Exploring a minibinder interface on a saurian DH domain-containing protein

The target is a DH domain-containing protein from Sauria, and the sequence used here may be just one domain of it. The binding site is mostly helical, with hydrophobic side chains, some polar and acidic ones, and a pair of loop leucines. All structures and binding outcomes described here are predicted, not measured.

Target sequence: LSVLQSSSPSGRRSSSDMAHEAAECRKESILEFVNTEASYGEDLRIIKEEFYLPMQAAGLLTQEQLLGVFSNIQELIDLNENFLEILQEEIDQAFDQVRALRSASLPL

The starting design, a 70-residue minibinder with three helices: MSKKERKREKRKKKYRKKMRKLLKKILKNPSSEELKELGKVMEEFLEVMAEDYGIDYKRQKKNVEKIFFN

Here is the predicted structure of the unmutated complex.
Amino acid sequence: LSVLQSSSPSGRRSSSDMAHEAAECRKESILEFVNTEASYGEDLRIIKEEFYLPMQAAGLLTQEQLLGVFSNIQELIDLNENFLEILQEEIDQAFDQVRALRSASLPL
Amino acid sequence: MSKKERKREKRKKKYRKKMRKLLKKILKNPSSEELKELGKVMEEFLEVMAEDYGIDYKRQKKNVEKIFFN
């Protein structure tokens, strides 16, 4: 335990510097989550347009088989779009609220 | 663009090209061998989707196997 010198000056960064770095990492993680959900929606549309619709039009599968492989692909696309809309609004509100609180009030 | 996002885009392009090429052949001249190959590519795409998005496609994979490999 005493082998690790926790009192080293190089180990004492200001709490303000550490908080700023943590907030930037959290923001980047949240934005990557949103980008991943948007990519999922794009992949759903690719599946619909490049596989589902051509296979349906050609009669390669019955409607029951299409449902089993693709589920209700349009419903999944619609749900993803609604989710992204809600997610973006919540993220926008959260970031604006934090910024407004910091600018409007003194730190405790 | 992040490294994860570029990797995802590259995999999407790969499977889109492969699937489109196979489906185009099947629509012009259907064969059971090419239908089986399409089923394999569809399973690989579902695996990419599961890895990228954390979604369980076990049921969909089972249906692909039942439909295309019988």

Each step makes one substitution in the working design, the best binder so far, and is judged against it.

Binder I26, in helix 1, rests against target L60. What does I26A do?

The modelled interface improves, and I26A enters the working design. Alanine only grazes L60, and binder Y53 loses a hydrogen bond to the backbone of target Y40. These contacts do not explain the gain.

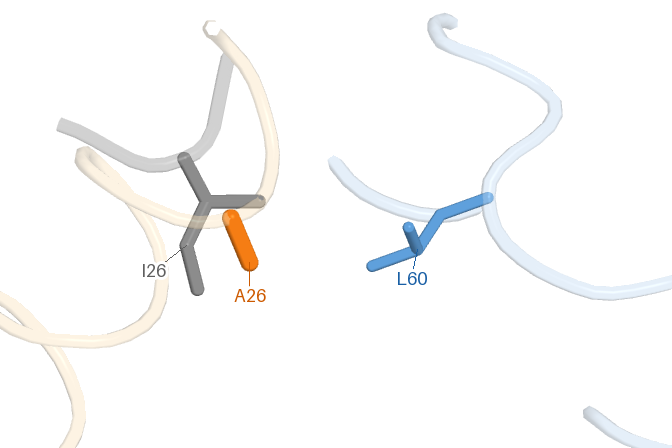
I26A beside target L60, with the old side chain gray, the new one orange and target residues blue. Only one of the repeated predictions is pictured each time, with dashes for its possible hydrogen bonds; the text goes by what most predictions agree on, which may be fewer bonds.

Binder Y53, in helix 2, lies against target T36, S39, Y40 and D43, hydrogen-bonding to D43 and the S39 backbone. How does Y53V fare?

Predicted binding is much weaker, and Y53 stays. No reliable complex emerges, plausibly because valine has neither the ring to cover this patch nor the hydroxyl to bond with it.

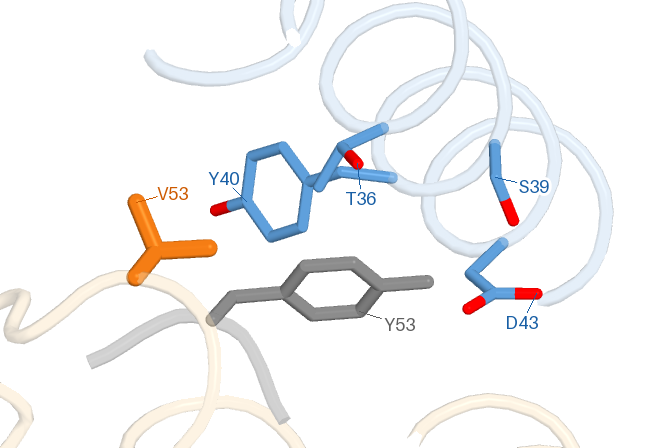
Y53V with target T36, S39, Y40 and D43.

Binder M19, in helix 1, contacts target F51. What follows from M19R?

The calculation strongly disfavors it, so methionine is retained. The variant cannot be placed with confidence. A charged arginine is probably a poor substitute for a neutral side chain against this hydrophobic ring.

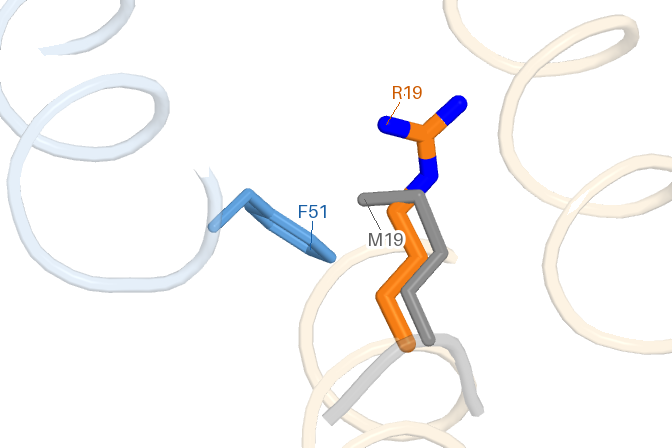
M19R next to target F51.

Binder L38, in helix 2, only brushes target M55. What happens with L38M?

The modelled interface deteriorates, and the substitution is dropped. Methionine reaches target M55 and L60, while binder A26 meets L60 and binder Y53 regains its bond to target Y40. However, binder L27 and V64 lose target L60 and V69, respectively, and those losses may outweigh the gains.

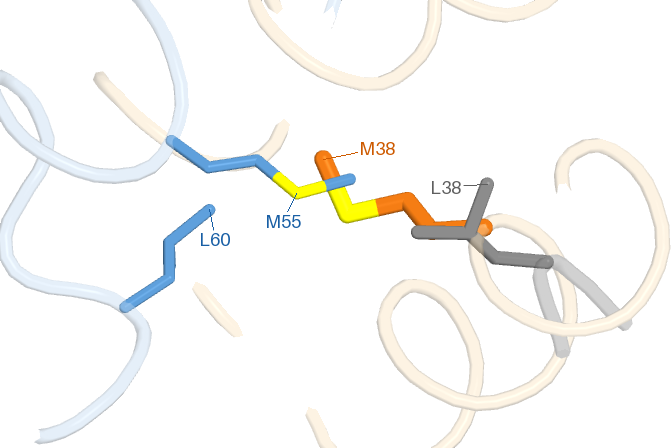
L38M with target M55 and L60.

Binder N63, in helix 3, touches target G68 and hydrogen-bonds to its backbone. How does N63T compare?

Predicted binding is weaker, so N63 remains. Threonine sits against target G68 and V69 without that hydrogen bond. Its shorter reach probably costs more than the new packing supplies, even though binder Y53 recovers its bond to target Y40.

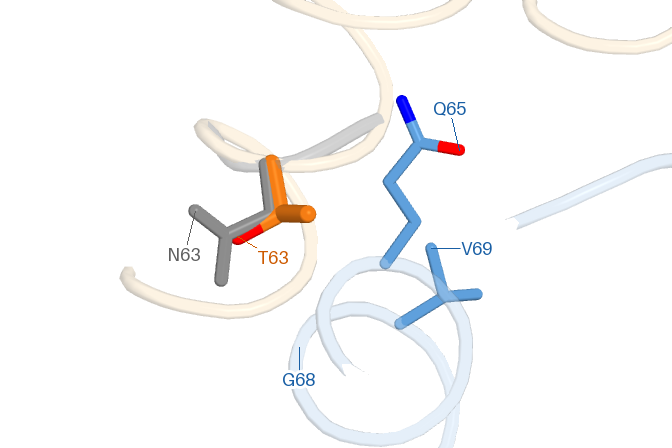
N63T near target Q65, G68 and V69.

What about Y53M, which replaces the binder tyrosine spanning target T36, S39, Y40 and D43?

It is heavily disfavored by the calculation and set aside. The model finds no dependable binding arrangement, suggesting that flexible hydrophobic bulk cannot stand in for a flat ring with a hydroxyl.

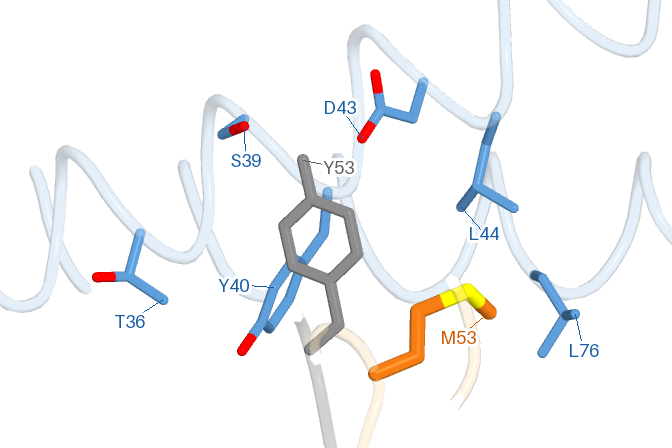
Y53M among target T36, S39, Y40, D43, L44 and L76.

Binder L23, in helix 1, nestles against target F51 and M55 in the working design. What is the effect of L23T?

The modelled interface deteriorates, and leucine stays. Threonine touches the same residues, and binder L27 gains target P54. The likely cost is that a smaller, more polar side chain covers this hydrophobic surface less well.

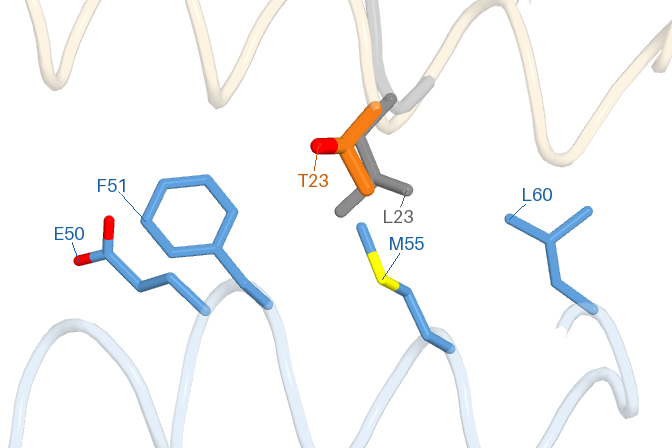
L23T with target E50, F51, M55 and L60.

How does Y53N perform where the binder tyrosine covers target T36 and Y40 and bonds to S39 and D43?

Predicted binding is far weaker, leaving the working design unchanged. The variant's placement is uncertain. Asparagine can form hydrogen bonds, but it presumably lacks the length and surface to reproduce tyrosine's contacts.

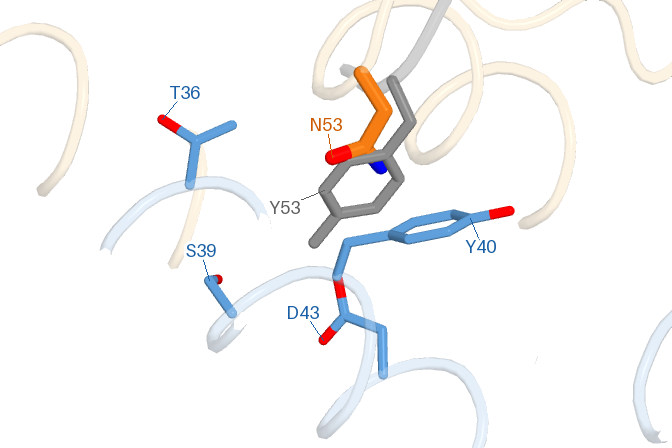
Y53N beside target T36, S39, Y40 and D43.

Binder F68, in helix 3, leans on target loop residue L61. What comes of F68W?

The calculation strongly disfavors it, and F68 is kept. No trustworthy complex results. Tryptophan preserves the aromatic character, so its larger ring system may simply not fit here.

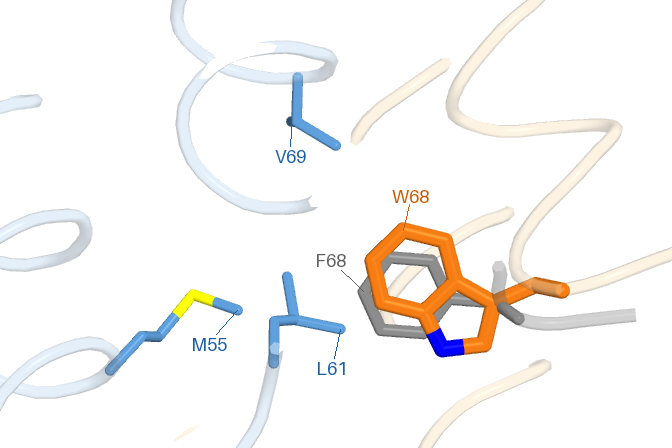
F68W with target M55, L61 and V69.

Binder R16, in helix 1, lies along target I46. Where does R16G lead?

Predicted binding weakens sharply, so arginine stays. The binder has no well-defined position on the target. Glycine removes the packing and the charge that pairs with target E50 in the starting model, and it may also loosen the helix.

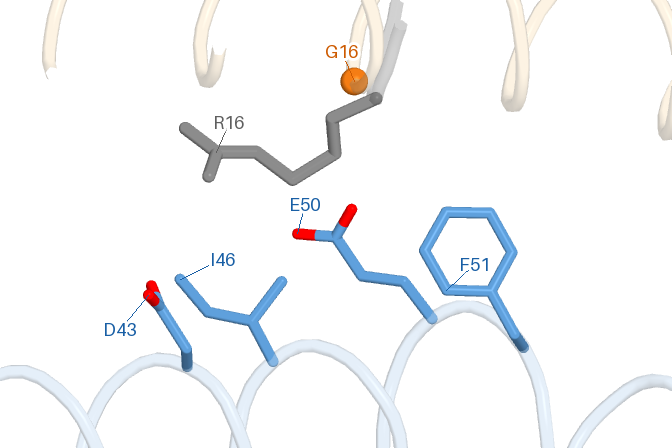
R16G overlaid on the earlier design's pose, with target D43, I46, E50 and F51.

Binder M49, in helix 2, meets target Y40 and D43. How is M49V received?

It is strongly disfavored by the calculation and discarded. There is no secure model of the complex. Valine is shorter and branches near the backbone, so it probably fails to reach the target and suits the helix less well.

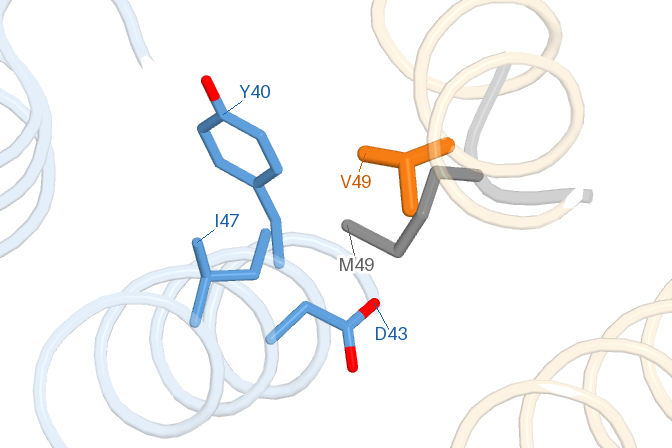
M49V near target Y40, D43 and I47.

Binder Q60, in helix 3, hydrogen-bonds to target S71. What does Q60Y bring?

Predicted binding is much weaker, and Q60 remains. With no reliable placement to inspect, one possible reason is that a bulky, rigid ring cannot fit where the slender glutamine does.

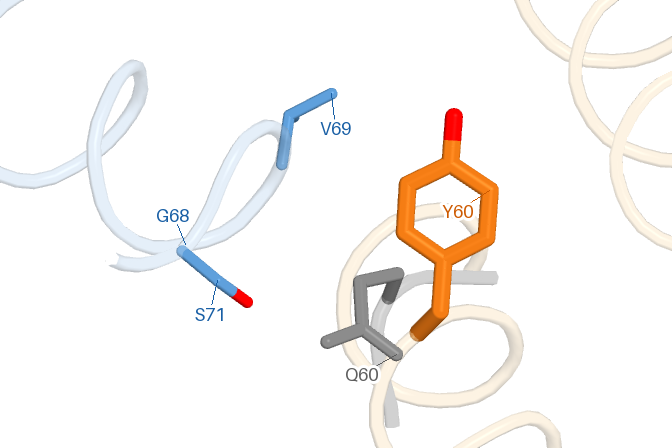
Q60Y with target G68, V69 and S71.

Binder P30, in a loop, makes glancing contact with target L60. How does P30L turn out?

The modelled interface deteriorates severely, so proline is retained. No convincing complex forms in the model. Since the original contact is so light, proline may matter mainly for shaping the turn between helices 1 and 2.

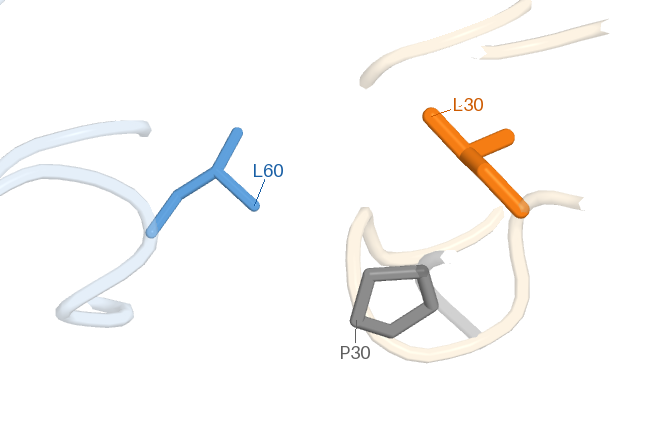
P30L overlaid on the earlier design's pose, beside target L60.

Binder M19 still rests on target F51. What happens with M19Y?

Predicted binding is stronger, and M19Y joins I26A in the working design. Tyrosine packs against target F51 and M55 and hydrogen-bonds to the F51 backbone. It seems to offer broader hydrophobic cover and a polar tip without arginine's charge.

Elsewhere, binder Y53 regains its bond to the target Y40 backbone, and binder I67 picks up target L61 and G68. Binder L27, N63 and V64 lose their packing against target L60, G68 and V69, respectively.

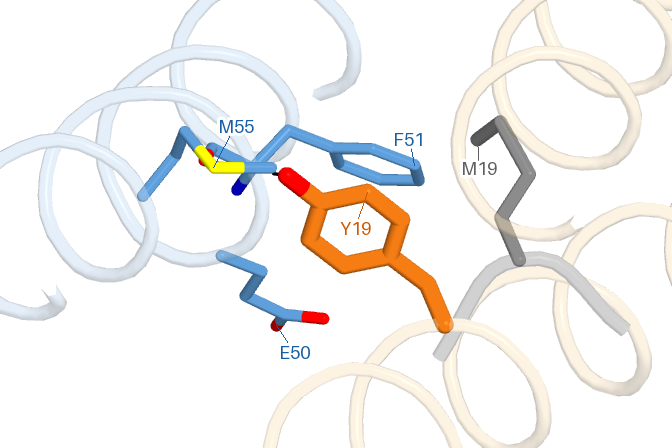
M19Y with target E50, F51 and M55.

Binder R16 now touches target I46 and F51 and forms a salt bridge with E50. What does R16H do?

The calculation heavily disfavors it, and R16 stays. The variant cannot be positioned reliably. Histidine is shorter and mostly neutral, so this result, like that for glycine, suggests a need for arginine's reach, charge or both.

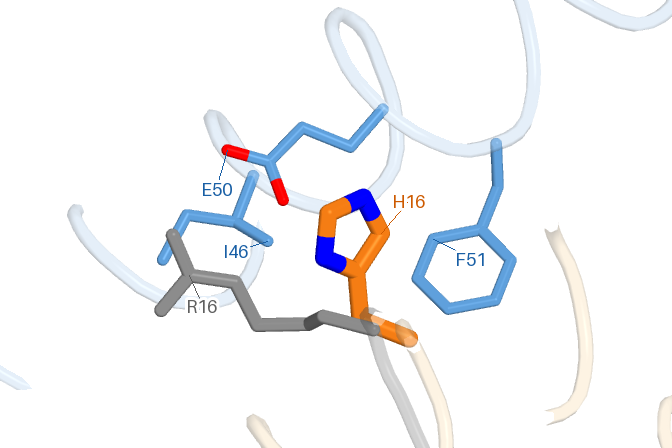
R16H beside target I46, E50 and F51.

Binder Y53 still covers target T36 and now bonds to D43 and the backbones of S39 and Y40. How does Y53V fare alongside binder Y19?

Predicted binding is again far weaker, and tyrosine is kept. No credible complex appears, so the added contacts in helix 1 apparently cannot compensate for losing this ring and hydroxyl.

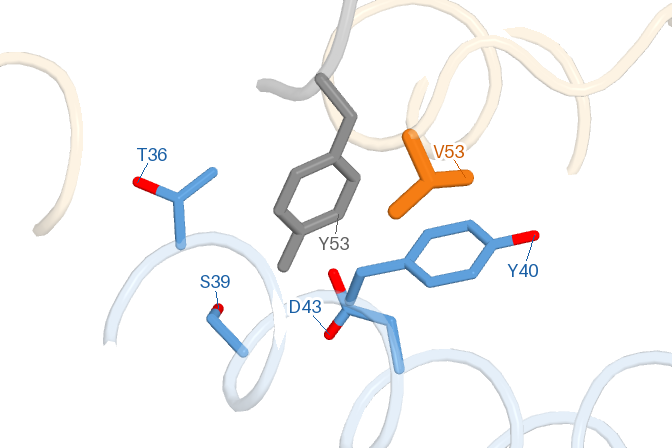
Y53V among target T36, S39, Y40 and D43.

Binder D52, in helix 2, sits close to target D43, which is also negative. What results from D52E?

The modelled interface improves, and D52E is carried forward. Glutamate remains near D43, while binder F45 gains contact with target I46. The longer side chain may let the helix settle better, but the contacts show no clear relief of the repulsion.

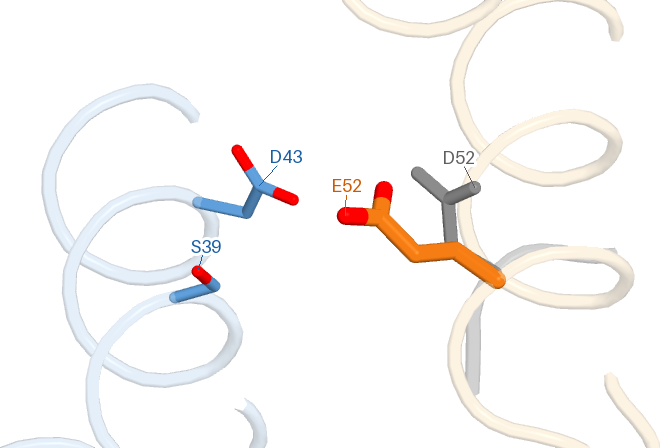
D52E near target S39 and D43.

The best design overall is I26A/M19Y/D52E, with a confidently modelled interface and much stronger predicted binding than the start.

Final sequence: MSKKERKREKRKKKYRKKYRKLLKKALKNPSSEELKELGKVMEEFLEVMAEEYGIDYKRQKKNVEKIFFN

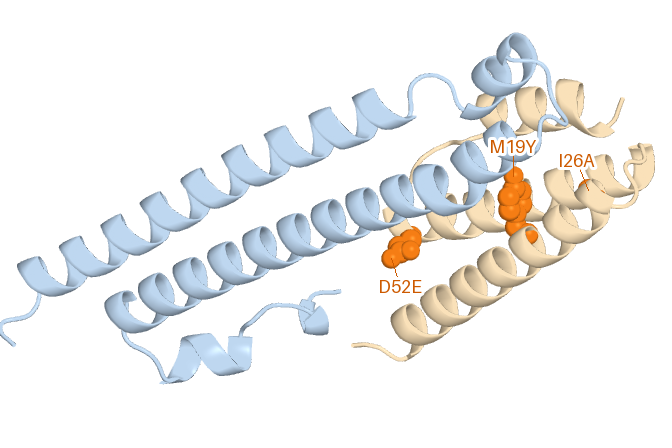
The final complex, with the target pale blue, the binder pale orange and side chains that differ from the start as orange spheres.

What does this target want from a binder?

The predictions favor tyrosine at binder positions 53 and 19, each combining packing with hydrogen bonding, the former around target S39, Y40 and D43 and the latter at target F51 and M55. They also favor hydrophobic side chains of suitable size: binder L23 against target P54 and M55, binder M49 against target Y40 and I47, and binder F68 against target M55, L61 and V69. Binder M42, F45 and I67 extend this packing, though they are not varied here.

Among polar contacts, the predictions favor a long, positive R16 facing target E50 and an N63 amide reaching the target G68 backbone. Binder K12, also untested, pairs with target D43. Alanine is preferred to isoleucine at binder position 26, and glutamate to aspartate at 52.

On the binder, the calculations argue against shortening positions 16, 23, 49, 53 or 63, placing arginine at 19 or methionine at 38, enlarging 60 or 68, and replacing the loop proline at 30 with leucine. Added contacts alone do not ensure stronger predicted binding.